User: The target is a YCII-related domain-containing protein from Pseudomonadota. Both chains are numbered sequentially.
Target sequence: MNDYIILMLNDAPGGGDWDCYIAGLRQTGHFDGGSSIGDGVRLRKGDADQPAGLAVTGFLHVRAASIDDAKRYLAGNPDYEAGGSVEIRELPRG
Starting nanobody, the first incumbent: QVQLQESGGGLVQAGGSLRLSCAASGSVSRFDRVGWYRQAPGKQREFVAISQLGRERYAGSVKGRFTISRDNAKNTVYLQMNSLEPEDTAVYYCNVELNMSSYWGQGTQVTVSA

Computed backbone of the complex, before any changes:
Amino acid sequence: MNDYIILMLNDAPGGGDWDCYIAGLRQTGHFDGGSSIGDGVRLRKGDADQPAGLAVTGFLHVRAASIDDAKRYLAGNPDYEAGGSVEIRELPRG
Amino acid sequence: QVQLQESGGGLVQAGGSLRLSCAASGSVSRFDRVGWYRQAPGKQREFVAISQLGRERYAGSVKGRFTISRDNAKNTVYLQMNSLEPEDTAVYYCNVELNMSSYWGQGTQVTVSA
């Protein structure tokens, strides 16, 4: 089992049922948490602070056998099902 | 628990304006995404407008005529609807999202007569 992060991007129209979707993820036993992602700050040593990028609106941490297997978690995702973009990326375990 | 109450619907002639309000009550923090959706008889609920992370997005059919806004001090979301057309007739629903929880209002009827 590998760790994956699912990133919801800032292009979804919304209006789905997050409570139902999250309950389904918890029931799999392979959901390690998530959160919406708000505004922030971009920092570089020696530079003035800048606004954070607004490309991502939330994340979900899941376990799956492969990236192709992780795609099954998109079923019922309110942003994905409404036509929003999502990314799935591997999180290496330490 | 968040409860939403829409108001401001009604009957209006084509070309007219209405302002919908959606007041939130209960254990309310700053919303992540707020939006308006509508459902005409015999149709599926459709996206109208959303506001999230400093971006406002509109369905193509309402762009330039409708404006979403919020008053965070009052925990209220608004939809200003101008230049209304008979095709805008629907029940309008407010939706807010708060850290992966979704909340819906009961809807308010908007009827636009020719």
All structures and binding effects discussed here are computed, not measured.
The first design combines p.Ile50Ala and p.Arg57Tyr in CDR2 with p.Met100Tyr in CDR3. In the incumbent, Ile50 packs against the target's Pro13, Arg57 hydrogen-bonds to the backbone of Asp11, and Met100 sits among Ile22, Gly34, Ser35 and Leu60. What happens?

Reply: Predicted binding is much weaker, so the starting nanobody stays the incumbent. The model finds no trustworthy placement for this design, so new contacts can't be read. One possible factor is that tyrosine brings a polar hydroxyl to a largely nonpolar site, but the three changes can't be separated.

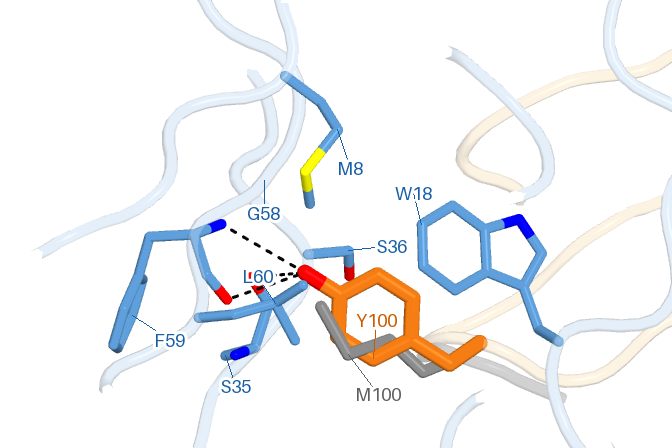
Close-up of p.Met100Tyr, with the old side chain gray, the new one orange and target residues including Trp18, Ser35 and Leu60 blue. Dashes in these pictures mark polar contacts in a single prediction; the discussion ignores those that don't recur across predictions.

User: Next, p.Asp32Asn in CDR1 joins p.Met100Phe. Asp32 hydrogen-bonds to the target's Ser36, and Met100 has the contacts you just heard.

Reply: This design outperforms the incumbent in silico and replaces it. Phe100 keeps all of methionine's contacts and adds Met8 and Trp18, while Asn32 still packs on Ser36 but loses the hydrogen bond. The broad, nonpolar aromatic ring probably suits this pocket, though the pair was only tested together.

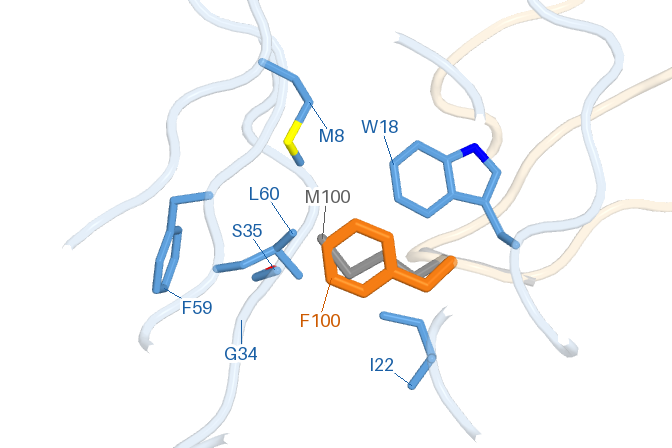
Close-up of p.Met100Phe beside target residues Met8, Trp18, Ile22, Ser35 and Leu60.

User: What about p.Arg33Gly in CDR1 with p.Leu53Phe and p.Arg57Ser in CDR2? Arg33 forms a salt bridge with the target's Asp79 and packs on Gly14. Leu53 lies against Gly38, Asp39, Leu54 and Thr57, and Arg57 against Asp11.

Reply: The combination is predicted to destabilize the complex severely, and the incumbent stands. Again no reliable pose emerges. Glycine has no side chain to pair with Asp79, which may account for part of the loss.

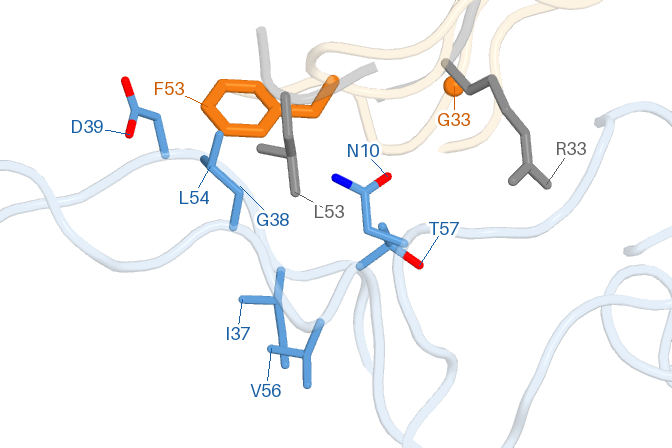
Close-up of p.Leu53Phe and p.Arg33Gly near target residues Gly38, Asp39, Leu54 and Thr57.

User: Now p.Val28Ile in CDR1, p.Leu53Arg and p.Arg57Ile. Val28 has no steady contact with the target; Leu53 and Arg57 are placed as before.

Reply: It underperforms in silico, by a clear but not extreme margin, and is dropped. Arg53 hydrogen-bonds to the backbone of Ile37 and still packs on Gly38 and Leu54, but leaves Asp39 and Thr57. Ile57 stays against Asp11. A likely cost is the loss of arginine's positive charge beside that acidic residue.

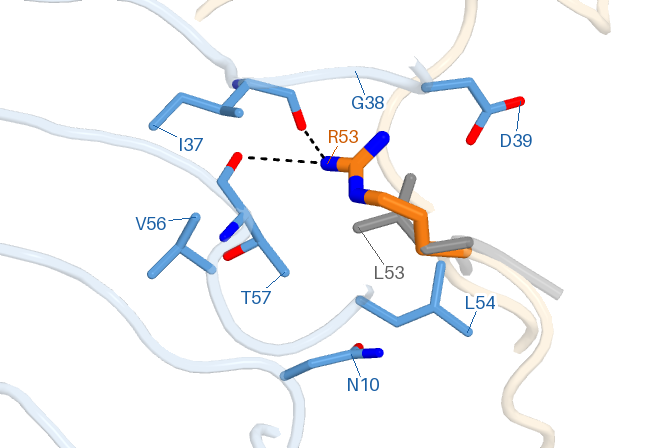
Close-up of p.Leu53Arg near target residues Ile37, Gly38, Asp39 and Leu54.

User: Consider two CDR2 changes, p.Ile50Val and p.Arg55Ile. Ile50 packs on the target's Pro13, and Arg55 only grazes Asn10 in this incumbent.

Reply: The pair is computed to be favorable and becomes the incumbent. Val50 keeps the Pro13 contact, while Ile55 now packs on Asn10 and Leu54. Asn32 no longer packs on Ser36, and Leu53 leaves Thr57. The gain plausibly reflects a nonpolar side chain meeting Leu54, although neither change was tested alone.

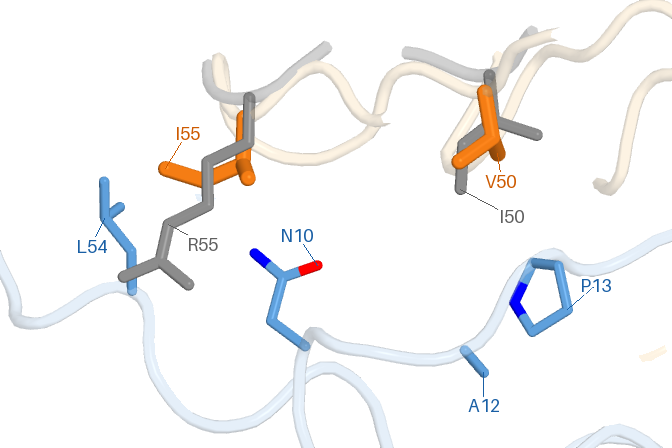
Close-up of p.Arg55Ile and p.Ile50Val near target residues Asn10, Pro13 and Leu54.

User: Then p.Gln52Arg, p.Leu53Arg and p.Arg57Ile, all in CDR2. Gln52 packs on the target's Thr57, Leu53 on Gly38, Asp39 and Leu54, and Arg57 on Asp11.

Reply: Affinity is expected to drop sharply, so the design is rejected. Yet the contacts look rich: Arg52 hydrogen-bonds to Asn10, and Arg53 forms a salt bridge with Asp39 plus several backbone hydrogen bonds. Ile57 merely brushes Ala12. The contacts don't explain so large a loss.

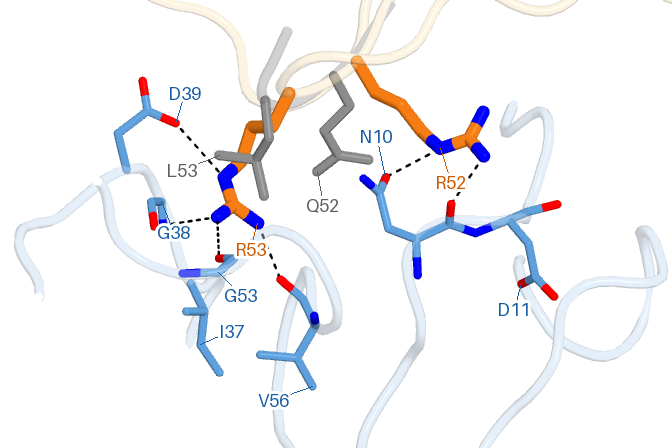
Close-up of p.Leu53Arg and p.Gln52Arg near target residues Asn10, Asp11, Gly38 and Asp39.

User: How does p.Val50Ala fare with p.Ser102Ala in CDR3? Val50 packs on the target's Pro13, and Ser102 hydrogen-bonds to the backbone of Gly16.

Reply: Much worse: the model puts it far below the incumbent, which remains. Ala50 still reaches Pro13, but Ala102 has only a marginal contact with Gly16. Alanine has no hydroxyl to make the lost hydrogen bond, a probable part of the problem.

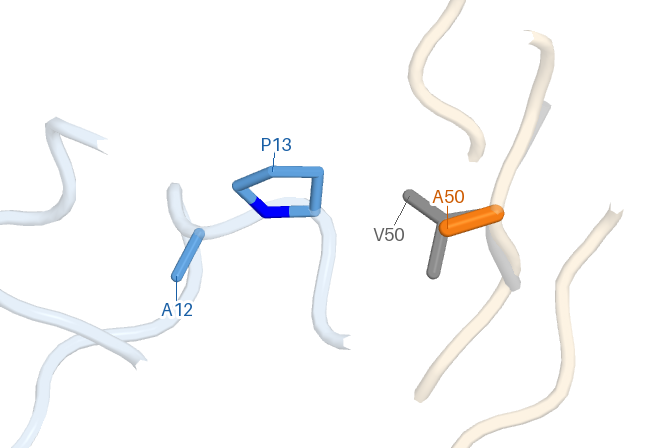
Close-up of p.Val50Ala near target residues Ala12 and Pro13.

User: The next design carries p.Arg33Lys and p.Arg57His. Arg33 packs on the target's Gly14 and pairs with Asp79; Arg57 packs on Asp11.

Reply: This is computed to be strongly unfavorable, so neither change is kept. Lys33 preserves the salt bridge and hydrogen-bonds to the backbone of Ala12, but gives up Gly14. His57 stays on Asp11 and hydrogen-bonds to the backbone of Asn10. Positive charge at 33 therefore seems insufficient by itself, though His57 may share the blame.

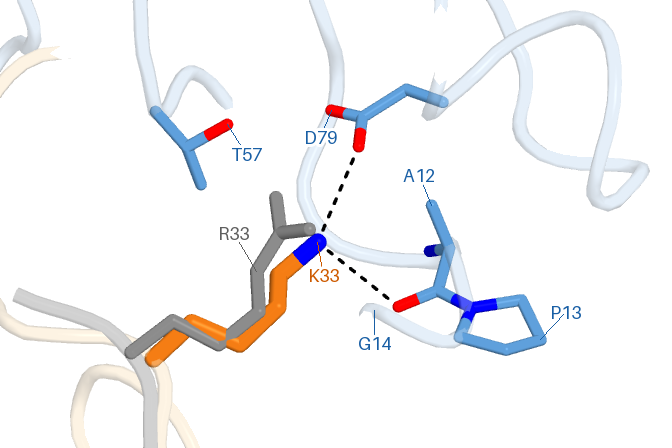
Close-up of p.Arg33Lys near target residues Ala12, Gly14 and Asp79.

User: Try p.Leu53Val with p.Ser101Thr in CDR3. Leu53 covers the target's Gly38, Asp39 and Leu54, while Ser101 lies at the edge of Trp18 and Asp19.

Reply: Predicted binding is weaker, and the incumbent holds. Val53 retains only Leu54, and Thr101 is as peripheral as serine was. Valine's shorter side chain probably covers too little of the surface.

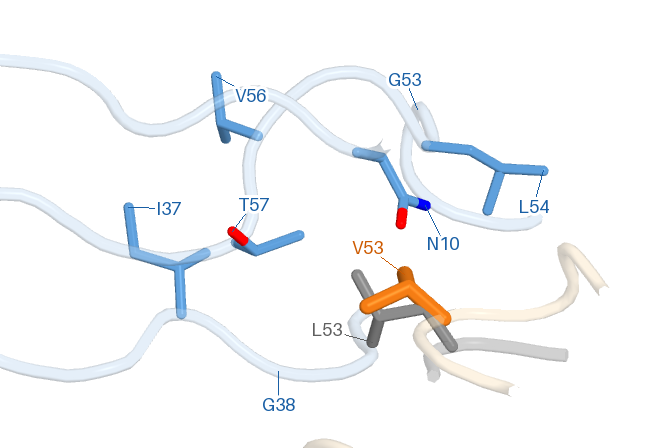
Close-up of p.Leu53Val near target residues Gly38, Leu54 and Thr57.

User: Position 53 changes again, to lysine, in p.Asn32His plus p.Leu53Lys. Asn32 hydrogen-bonds to the target's Ser36 here, and Leu53 has its usual packing.

Reply: The design is expected to reduce affinity and goes no further. His32 packs on Ser36 and Thr57 and hydrogen-bonds to the latter's backbone. Lys53 hydrogen-bonds to the backbone of Ile37 and Gly38 and packs on Leu54 and Thr57. Replacing a nonpolar side chain with a charged one may cost more than these bonds return.

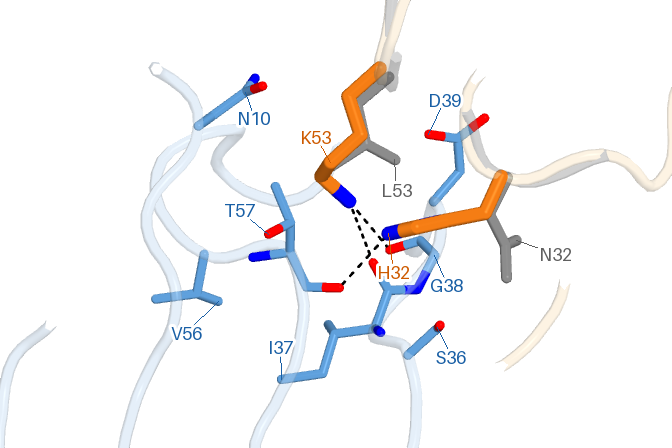
Close-up of p.Leu53Lys and p.Asn32His near target residues Ser36, Ile37, Gly38 and Thr57.

User: What if p.Arg57His is paired with p.Phe100Thr? Arg57 packs on the target's Asp11, and Phe100 fills the pocket of Met8, Trp18, Ile22, Gly34, Ser35 and Leu60.

Reply: A steep predicted loss; the incumbent is unchanged. No dependable pose is available. Threonine is smaller and more polar than phenylalanine, so it probably fills this pocket poorly.

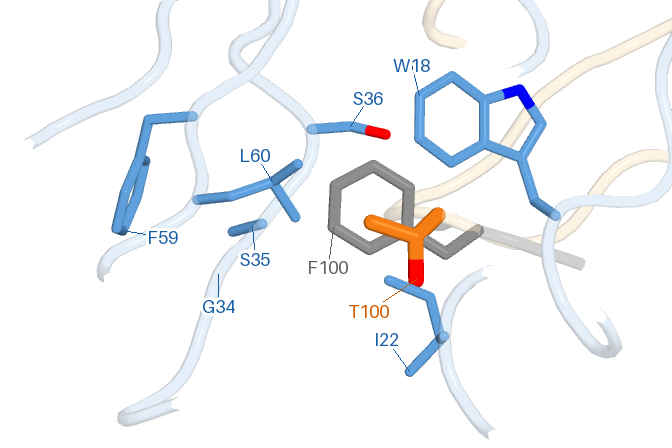
Close-up of p.Phe100Thr near target residues Trp18, Ile22, Ser35 and Leu60.

User: Now p.Asn32Asp, p.Leu98Ile and p.Ser101Arg. Asn32 hydrogen-bonds to the target's Ser36, Leu98 in CDR3 has no steady contact, and Ser101 barely meets Trp18 and Asp19.

Reply: Together they are predicted to stabilize the complex, and this design becomes the incumbent. Asp32, the original residue, keeps the Ser36 hydrogen bond, and Arg101 forms a salt bridge with Asp19. Those opposite charges are the likeliest benefit, but the individual contributions are unknown. Ile98 still touches nothing steadily.

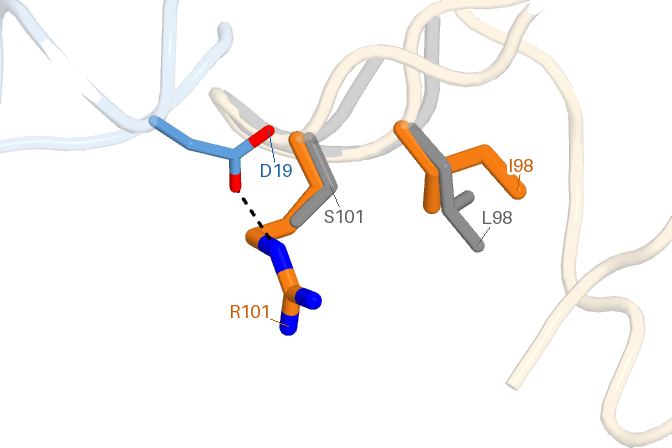
Close-up of p.Ser101Arg and p.Leu98Ile near target residue Asp19.

User: Two CDR3 changes follow, p.Asn95Pro and p.Glu97Asp. Asn95 skims the target's Gly15; Glu97 hydrogen-bonds to Trp18 and packs on it.

Reply: The model ranks this far below the incumbent, which stays. Pro95 is no closer to Gly15, and Asp97 nearly loses Trp18. Aspartate keeps the negative charge but is shorter, which may explain the lost contact.

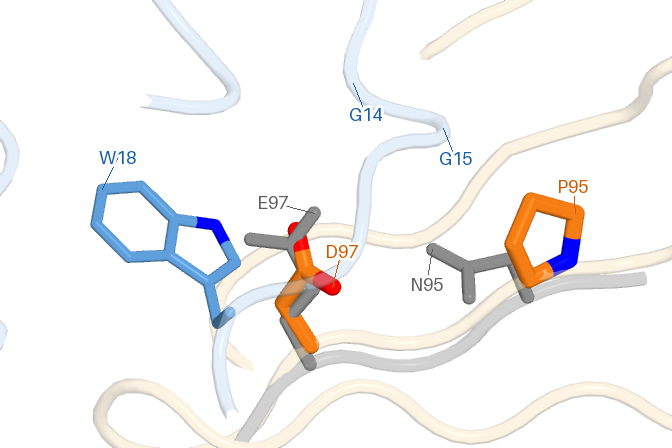
Close-up of p.Glu97Asp and p.Asn95Pro near target residues Gly14, Gly15 and Trp18.

User: And p.Asn95Tyr, p.Glu97Val and p.Phe100Trp, starting from those same contacts at 95 and 97, with Phe100 in its pocket?

Reply: It underperforms in silico and is set aside. Tyr95 gains hydrogen bonds to the backbone of Gly15 and Gly16, and Trp100 touches the same residues as phenylalanine. But Val97 only packs on Trp18, and the unchanged Asn99 loses its hydrogen bonds to Ser35 and Ser36. Valine can't replace glutamate's hydrogen bond, one plausible cost among several.

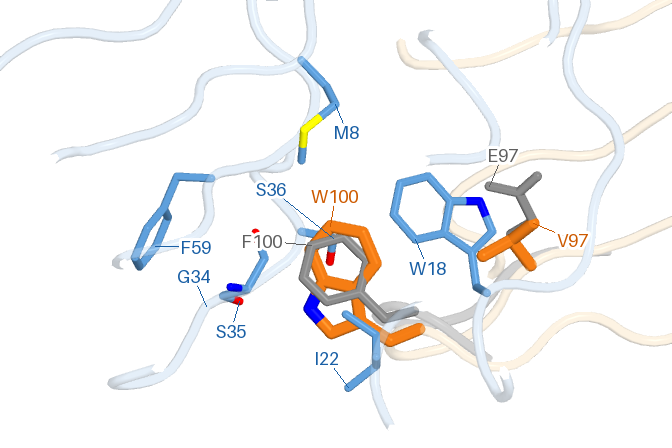
Close-up of p.Phe100Trp and p.Glu97Val near target residues Met8, Trp18, Ser35 and Ser36.

User: Next come p.Arg57His, p.Asn95Gln and p.Phe100Val. Arg57 now hydrogen-bonds to the backbone of the target's Asn10 as well as packing on Asp11; Asn95 and Phe100 are as before.

Reply: Predicted binding falls heavily, leaving the incumbent in place. With no credible pose, new contacts can't be judged. Valine is nonpolar but much smaller than phenylalanine, so an underfilled pocket is a reasonable suspicion.

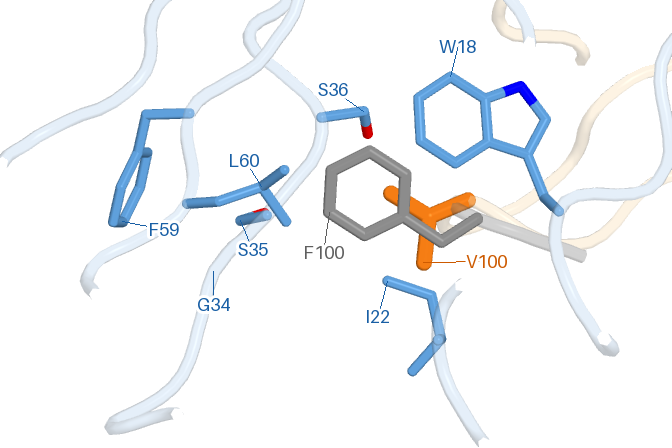
Close-up of p.Phe100Val, laid onto the earlier design's pose, near target residues Trp18, Ile22, Ser35 and Leu60.

User: How about two aromatic swaps, p.Leu53Phe and p.Phe100Tyr, from the same Leu53 and Phe100 contacts?

Reply: The complex is expected to be far less stable, and both are discarded. On paper the contacts grow: Phe53 adds Ile37 and Thr57, while Tyr100 adds Ser36 and hydrogen bonds to the backbone of Ser35 and Phe59. The list doesn't explain the loss, though placing a polar hydroxyl in this pocket may carry a cost.

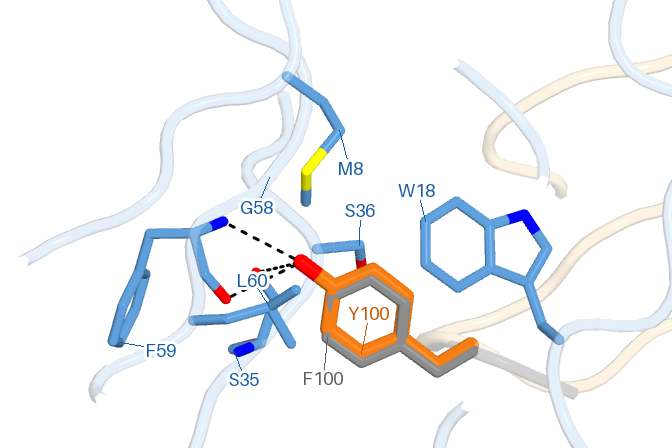
Close-up of p.Phe100Tyr near target residues Met8, Trp18, Ser35, Phe59 and Leu60.

User: Then p.Asp32Met with p.Arg57Lys. Asp32 hydrogen-bonds to the target's Ser36, and Arg57 holds Asn10 and Asp11.

Reply: This is computed to be unfavorable, so the incumbent survives. Met32 packs on Gly38 instead, and Lys57 keeps Asp11 but drops the hydrogen bond to Asn10. Methionine's nonpolar side chain can't restore the bond to Ser36, a likely contributor.

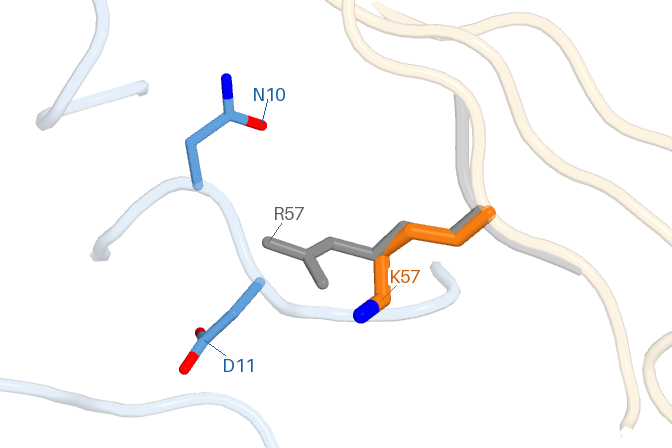
Close-up of p.Arg57Lys near target residues Asn10 and Asp11.

User: What do p.Val50Ser and p.Asn99Pro do? Val50 packs on the target's Pro13; Asn99, in CDR3, hydrogen-bonds to Ser35 and to the backbone of Ser36.

Reply: They are predicted to weaken binding greatly, and the incumbent is retained. Ser50 swaps packing for a hydrogen bond to Pro13's backbone, and Pro99 only packs on Ser36. Proline lacks the polar side chain behind asparagine's hydrogen bonds, which probably matters.

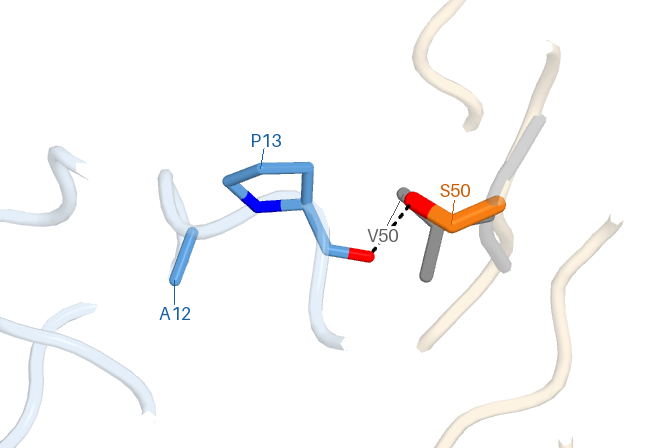
Close-up of p.Val50Ser near target residues Ala12 and Pro13.

User: And p.Arg33Phe, p.Val50Pro and p.Leu53Trp? Arg33 pairs with the target's Asp79, Val50 packs on Pro13, and Leu53 covers Gly38, Asp39 and Leu54.

Reply: A large predicted loss, and no change is adopted. The pose is too uncertain to read. Phenylalanine has no charge to offer Asp79, which may be part of the reason.

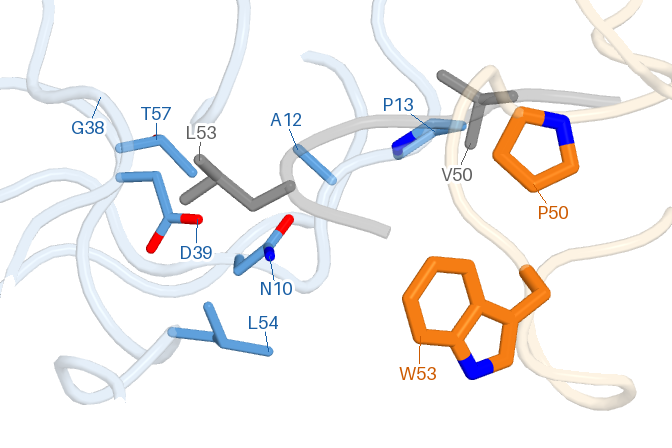
Close-up of p.Leu53Trp and p.Val50Pro, laid onto the earlier design's pose, near target residues Pro13, Gly38, Asp39 and Leu54.

User: Which design is best overall, and what does this target want from a binder?

Reply: The best is the design that brought in Arg101. It differs from the start by p.Ile50Val, p.Arg55Ile, p.Leu98Ile, p.Met100Phe and p.Ser101Arg, and is predicted to bind far better.
Final sequence: QVQLQESGGGLVQAGGSLRLSCAASGSVSRFDRVGWYRQAPGKQREFVAVSQLGIERYAGSVKGRFTISRDNAKNTVYLQMNSLEPEDTAVYYCNVEINFRSYWGQGTQVTVSA

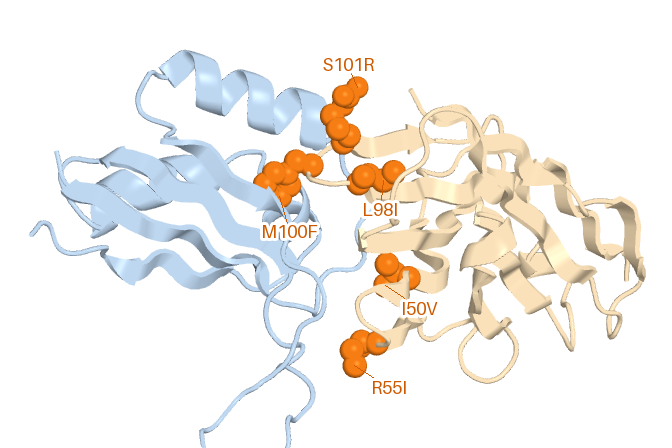
The whole final complex, with the target pale blue, the binder pale orange and the side chains that differ from the start shown as orange spheres.

The predictions favor a large, nonpolar aromatic at binder position 100, facing the target's Met8, Trp18, Ile22 and Leu60. Phenylalanine is the one that advanced; designs with tyrosine, tryptophan, threonine or valine there all lost. Nearby, they favor Glu97 on Trp18, Asn99 on Ser35 and Ser36, Ser102 on Gly16, and a positive charge at 101 facing Asp19.

In CDR2, they favor leucine at 53, where smaller, larger and charged replacements all sat in losing designs. They also favor a branched nonpolar residue at 50 against Pro13, isoleucine at 55 near Leu54, and arginine at 57 beside Asn10 and Asp11. In CDR1, Arg33 suits Asp79 and Gly14, and a small polar residue, aspartate or asparagine, suits position 32 near Ser36.

What to avoid is proline at 50, 95 or 99, lost charge at 33, and trust in contact counts alone: some designs gained hydrogen bonds and still fell well behind. Almost every lesson comes from changes made together, so each is a lead to test singly, not a proven rule.